Student: The target is a serine/threonine protein kinase from unclassified Theionarchaea, and the site is a patch of helices and loops near its C-terminus.

The target sequence is: MTPDIYDVLNYPQRKKNKELEHVFDNLGVELIPFGEKKIFGVPVLGKGWSSIVIYGMFRGKKAAVKIQRADSHRISLKREASFLRIVNEHEIGPVLYHEGENFLIMEYLEGIPIRETVIEKKHIISFFEQCNVLDLLKIDHSQIQGGKHLIVGEKCWIIDFEKAGYRTPRNVSSLISELFLKKTAFARELKARFCIDKDYLIAAIRQYKHCFDGKVILDALQW

The starting minibinder is: SNEEVKERLRRFARRVGKANPSYRRAVRVAQGLVEYEEFDTARKLLRKMESGALKLKYDDPDD

The predicted pose of the binder on its target:
Amino acid sequence: MTPDIYDVLNYPQRKKNKELEHVFDNLGVELIPFGEKKIFGVPVLGKGWSSIVIYGMFRGKKAAVKIQRADSHRISLKREASFLRIVNEHEIGPVLYHEGENFLIMEYLEGIPIRETVIEKKHIISFFEQCNVLDLLKIDHSQIQGGKHLIVGEKCWIIDFEKAGYRTPRNVSSLISELFLKKTAFARELKARFCIDKDYLIAAIRQYKHCFDGKVILDALQW
Amino acid sequence: SNEEVKERLRRFARRVGKANPSYRRAVRVAQGLVEYEEFDTARKLLRKMESGALKLKYDDPDD
Repeated sequence: MTPDIYDVLNYPQRKKNKELEHVFDNLGVELIPFGEKKIFGVPVLGKGWSSIVIYGMFRGKKAAVKIQRADSHRISLKREASFLRIVNEHEIGPVLYHEGENFLIMEYLEGIPIRETVIEKKHIISFFEQCNVLDLLKIDHSQIQGGKHLIVGEKCWIIDFEKAGYRTPRNVSSLISELFLKKTAFARELKARFCIDKDYLIAAIRQYKHCFDGKVILDALQW
Repeated sequence: SNEEVKERLRRFARRVGKANPSYRRAVRVAQGLVEYEEFDTARKLLRKMESGALKLKYDDPDD
């Protein structure tokens, strides 16, 4: 049996989804088997708890198509789309091209998670500035820790806004902790390379939580 | 005791501001902590500054 990209549309069930195929045809979406993950032997970009991500083309643009899994019972893609529309106005996150009933068509990101590549000061500054904007917007991403949603390529992207919400934001503090304060080899290397004083940075974070002025953090980094 | 932190920080700021401008940013952070009543954090940072244990770049007025 030859693998068919359209067999993954009802994942985790291996069967066609004619309704979704019709929608994609009408929108001009071309799905392309590509990526480092596999579903039913078919290469895909991503496979997660609530959705899968498939590479494709959309109106002449490279695209990532995020499709809600058949066994998912939440409307997390609708939450993600609403926040993407907001943060895209500030050049944050993958550009949202189209919101469907159970799928999103977004900008394809050529990059790697921050902990899986060698990063430079410019990457840290980019993520820091984006996180500060999110804090000022009162949008808490809630999944900054771990670094898997911080993508490094030609740009620096924050992805996966499906659990974002309006609440006391922790974006800058989560980022800085992940990069410099956690007891991981990754954080220890960055702390040493940039000569970070832990107590100074913690003090700056405590002040930042009151004022959301990024200058306090930059002062503690001595940048 | 919380007023003591304010007083010590004020004296440190005046002394260090003349001798080593690199401490100015750390002093400002400590002063902000005092304003937000984060006295324990401010005291810890102040002690580290007073002891000379704070890791600072060499005195560079332009960053």

How do they meet?

Tutor: The binder's second and third helices cover target Tyr200 and Ala203, with Asp197, Asp199, Arg206, Gln207 and His210 around them. The binder has 63 residues, so higher numbers always belong to the target. Every structure and binding outcome here is a computer prediction, not a measurement.

Student: Binder Ala26, in the second helix, rests on target Tyr200 and hydrogen-bonds to it through the backbone. What does alanine 26 to proline do?

Tutor: Predicted affinity is about the same, so the start remains the running best. Pro26 still touches Tyr200 but loses the hydrogen bond, while binder Arg25 gains a salt bridge to Asp219, possibly compensating.

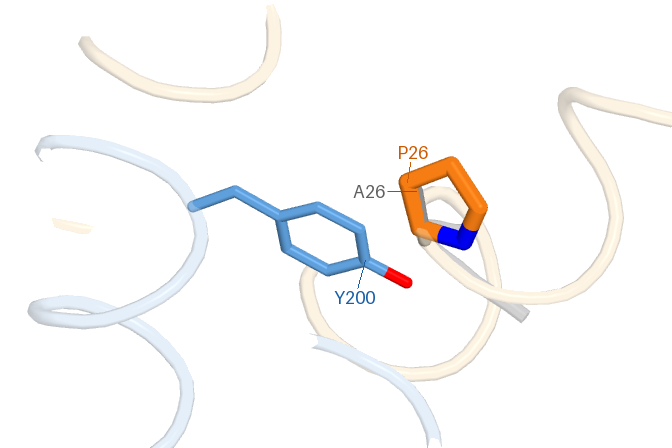
Alanine 26 to proline beside target Tyr200, with the old side chain gray, the new one orange and target residues blue. The close-ups each come from a single predicted structure, whose polar contacts are dashed; some don't hold up in repeat predictions, and the text doesn't count them.

Student: And arginine 28 to lysine? Arg28 forms a salt bridge with target Asp219, near the like-charged Lys215.

Tutor: This design has lower predicted affinity. Lys28 only grazes Gln207, so the shorter side chain probably cannot maintain the bridge.

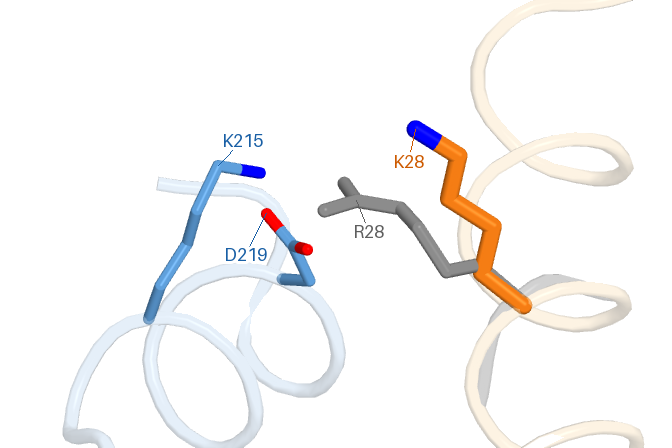
Arginine 28 to lysine, with target Lys215 and Asp219.

Student: Phe12, in the first helix, has no lasting target contact. What about phenylalanine 12 to glutamate?

Tutor: Predicted affinity is higher, making this the running best. Glu12 stays off the target too, but binder Arg25 bridges to Asp219, Lys44 leans on Asp199 and Leu56 meets Tyr200. Arg28 leaves Lys215, and Lys55 releases Asp197. The effect looks indirect, perhaps a shift in how the binder sits.

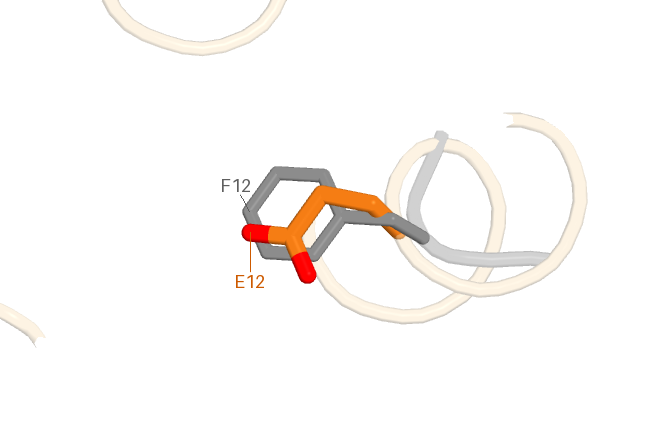
Phenylalanine 12 to glutamate, with no target residue close enough to draw.

Student: Leu45, in the third helix, lies against target Tyr200 and Ala203. How does leucine 45 to tyrosine fare?

Tutor: Predicted affinity is far lower, and the binder cannot be placed reliably. A large ring with a polar hydroxyl probably does not fit this close, nonpolar contact.

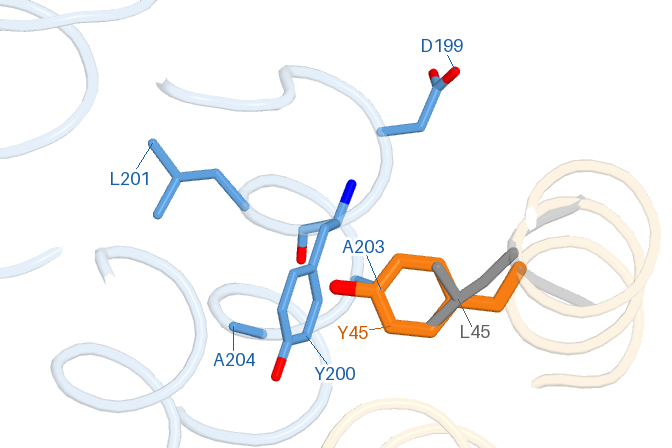
Leucine 45 to tyrosine, overlaid on the earlier pose near target Asp199, Tyr200 and Ala203.

Student: One turn away, Thr41 touches target Ala203 and Arg206. What happens with threonine 41 to leucine?

Tutor: The result is much lower predicted affinity. Leu41 keeps only Arg206, and binder Val29 also loses Ala203. The extra bulk may prop the helices away from the target.

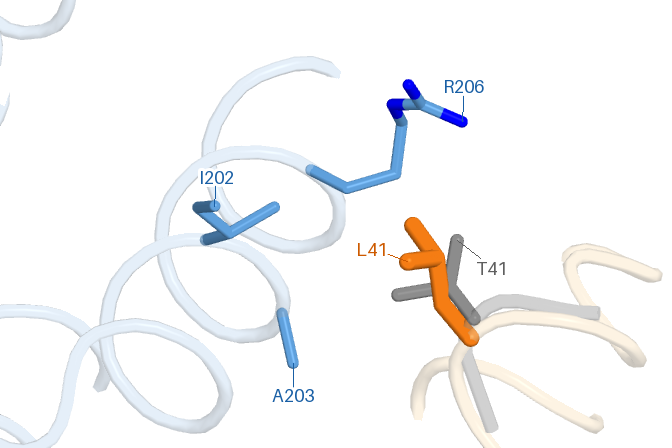
Threonine 41 to leucine, with target Ile202, Ala203 and Arg206.

Student: And threonine 41 to glutamine, starting from those same contacts?

Tutor: Predicted affinity is lower, though less drastically. Gln41 also keeps Arg206 and loses Ala203, while binder Glu38 settles against His210. Polar and nonpolar replacements both fall short, suggesting that threonine's compact shape matters.

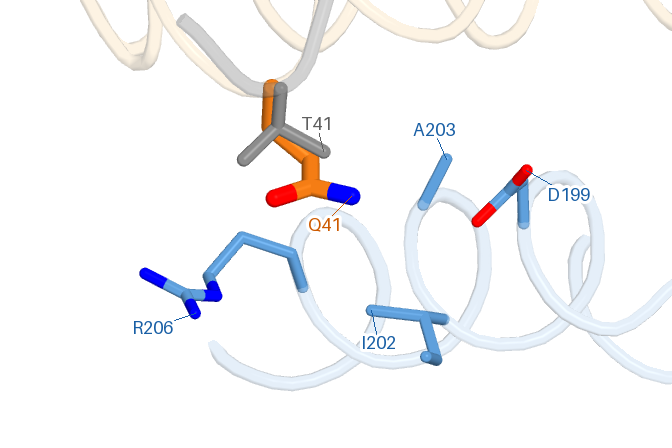
Threonine 41 to glutamine, with target Asp199, Ile202, Ala203 and Arg206.

Student: What about valine 29 to isoleucine with glutamate 37 to lysine? Val29, in the second helix, touches target Tyr200 and Ala203, while loop residue Glu37 has no regular target partner.

Tutor: Together they give higher predicted affinity, and both join the running best. Ile29 keeps valine's contacts and reaches Ala204 and Val216, Glu38 gains contact with His210, and Lys37 stays free. The added carbon plausibly fills nonpolar space, but neither mutation appears alone, so neither can take the credit.

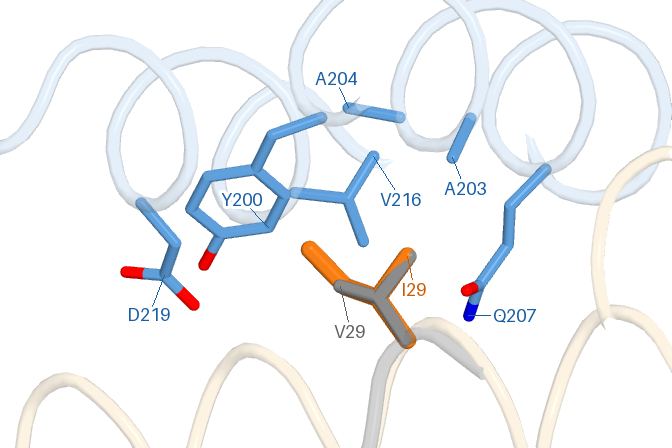
Valine 29 to isoleucine, with target Tyr200, Ala203, Ala204 and Val216.

Student: Arg43, in the third helix, has no consistent target contact. What does arginine 43 to glutamate do?

Tutor: It leaves predicted affinity essentially unchanged and is not kept. Glu43 does not engage the target either, which may be why the charge reversal is tolerated.

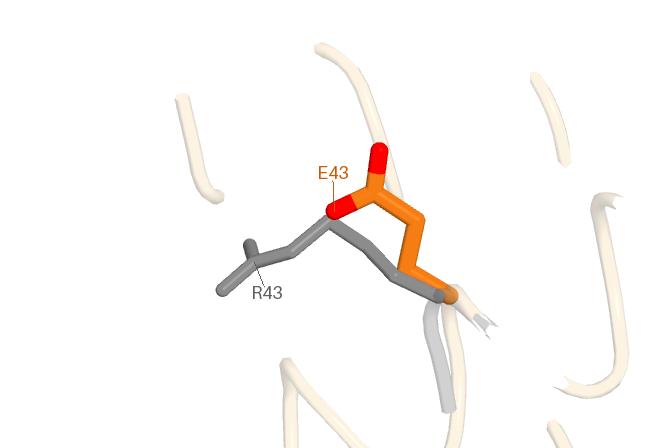
Arginine 43 to glutamate, with no target residue within drawing range.

Student: And asparagine 2 to aspartate? Asn2, in the first helix, is also off the interface.

Tutor: Predicted affinity holds about level, so Asn2 stays. The new charge finds no target partner.

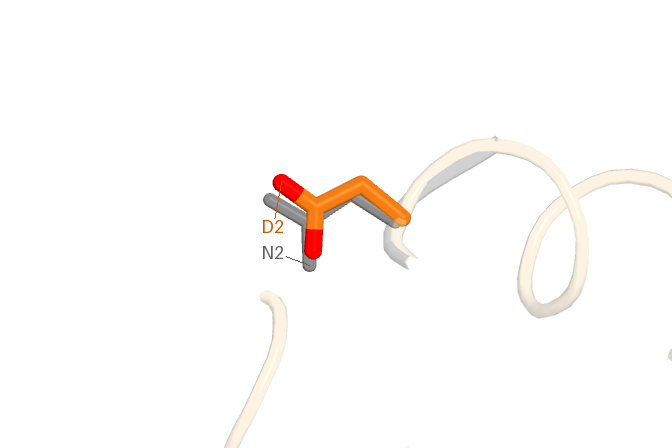
Asparagine 2 to aspartate, with no target residue nearby to show.

Student: Gly17, in that same helix, makes no stable target contact. How about glycine 17 to leucine?

Tutor: Predicted affinity is higher, and this becomes the running best. Leu17 does not engage the target, but binder Lys57 gains hydrogen bonds to the backbones of Phe194 and Leu221, while Leu56 leaves Tyr200 and Gln222. Leucine favors helices more than glycine does and may steady the fold, though the contacts do not establish that.

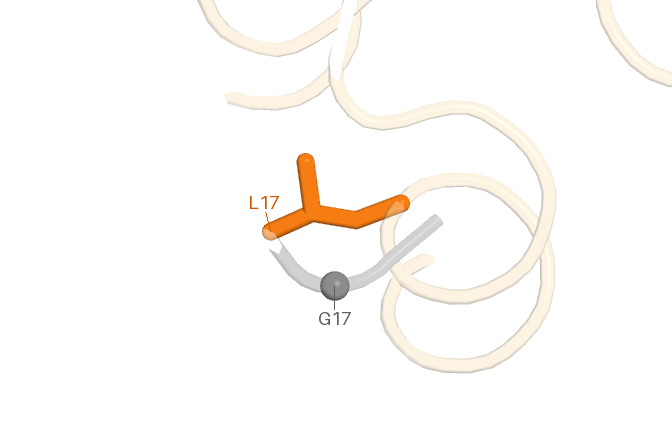
Glycine 17 to leucine, with the old binder overlaid on the new pose and no target residue close enough to draw.

Student: In the binder's tail, Leu54 lies against target Asp197 and Tyr200, and Lys55 brushes Gln222. What of leucine 54 to alanine with lysine 55 to phenylalanine?

Tutor: That pair makes predicted affinity far lower. Ala54 loses contact, and Phe55 takes over Asp197 and Tyr200. Meanwhile Ile29 loses Val216, Lys48 its packing against Asp197, and Lys57 its bond to Phe194. Covering the patch from the neighboring position may distort the tail, though the mutations cannot be judged separately.

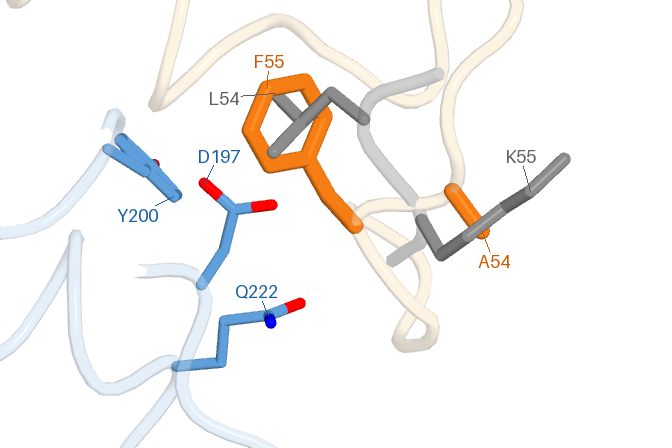
Leucine 54 to alanine and lysine 55 to phenylalanine, with target Asp197, Tyr200 and Gln222.

Student: How about isoleucine 29 to threonine with tyrosine 36 to phenylalanine? Ile29 touches target Tyr200, Ala203, Ala204 and Val216, and Tyr36 lies on Gln207 and His210.

Tutor: Predicted affinity is similar, so the running best stands. Thr29 keeps only Ala203, while Phe36 keeps both partners. Binder Leu33 gains a backbone hydrogen bond to Gln207, Leu56 returns to Tyr200 and Gln222, and Lys57 loses contacts. Gains may offset losses, or Ile29's wider reach may matter less than it appears.

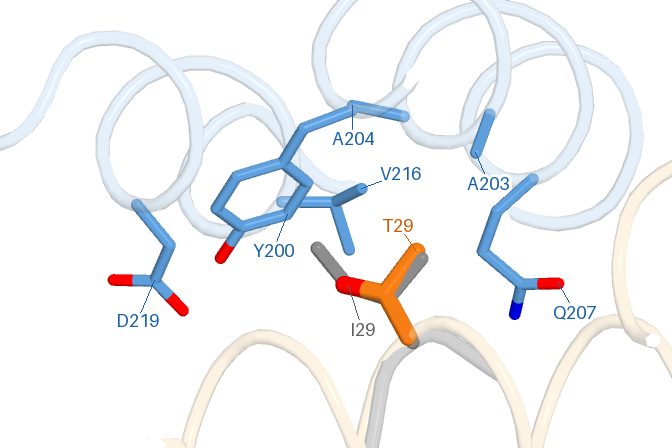
Isoleucine 29 to threonine, with target Tyr200, Ala203, Ala204 and Val216.

Student: Arg28 now just skims target Gln207, and Leu45 still sits on Tyr200 and Ala203. What about arginine 28 to methionine with leucine 45 to glutamate?

Tutor: Predicted affinity is much lower, and no dependable binding arrangement emerges. Burying a charge at position 45 is a likely cause, consistent with the tyrosine result, but Met28 may contribute.

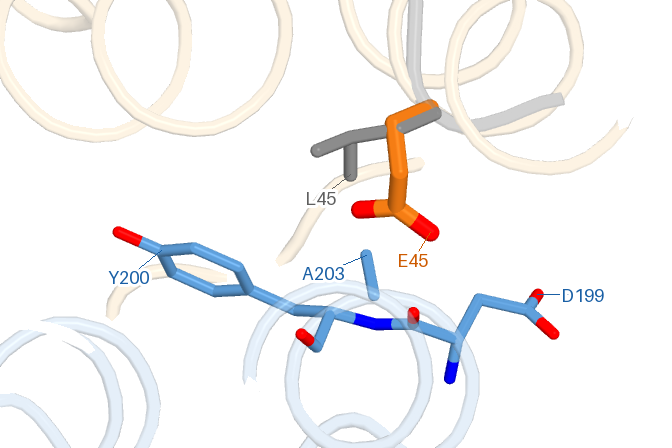
Leucine 45 to glutamate, overlaid on the earlier pose near target Asp199, Tyr200 and Ala203.

Student: And arginine 25 to lysine with lysine 48 to histidine? Arg25 touches target Asp219, while Lys48, in the third helix, forms salt bridges with Asp197 and Asp199.

Tutor: There is little change in predicted affinity, and neither is kept. Lys25 bridges to Asp219. His48 touches both aspartates but trades the salt bridges for a hydrogen bond to Asp197, and Thr41 loses its hydrogen bond to Arg206. These acidic edges seem to accept different polar partners.

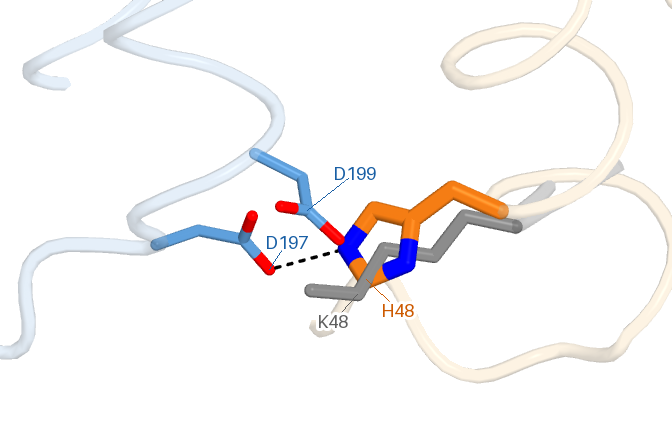
Lysine 48 to histidine, with target Asp197 and Asp199.

Student: Leu33, in the second helix, nestles against target Ala203, Arg206 and Gln207. What does leucine 33 to phenylalanine do?

Tutor: Predicted affinity is far lower, and the binder's placement becomes uncertain. Both side chains are nonpolar, so the ring's size and rigidity are the likely problem.

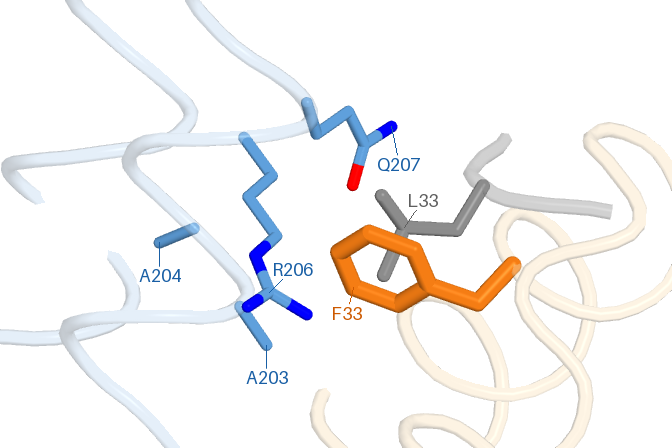
Leucine 33 to phenylalanine, with target Ala203, Ala204, Arg206 and Gln207.

Student: Which design is best overall?

Tutor: The one carrying phenylalanine 12 to glutamate, glycine 17 to leucine, valine 29 to isoleucine and glutamate 37 to lysine. Its predicted affinity is far higher than the start's, and its interface is modelled with confidence.

Its sequence is: SNEEVKERLRREARRVLKANPSYRRAVRIAQGLVEYKEFDTARKLLRKMESGALKLKYDDPDD

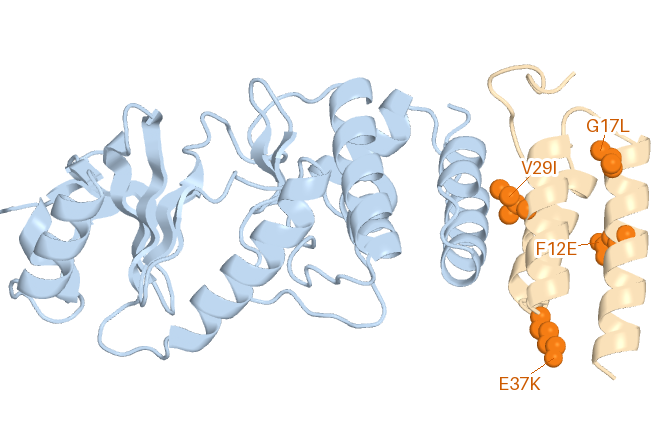
The whole final complex, with the target pale blue, the binder pale orange and side chains that differ from the start as orange spheres.

Student: So what does this target want from a binder?

Tutor: The predictions favor a close-fitting, mostly aliphatic center over target Tyr200 and Ala203: binder Leu33, Leu45, compact Thr41 and probably Leu54, with Ile29 apparently more negotiable. Around it, they favor positive or hydrogen-bonding side chains at 25, 44 and 48 facing the target's aspartates, and an aromatic ring at 36 against Gln207 and His210. In the best model, Glu38 also pairs with Arg206 and Lys57 reaches the target's backbone. Away from the interface, Glu12 and Leu17 seem to help indirectly. The predictions argue against aromatic rings at 33 or 45, longer side chains at 41, lysine at 28 and, on paired evidence only, a charge at 45 or moving the tail's nonpolar side chain from 54 to 55.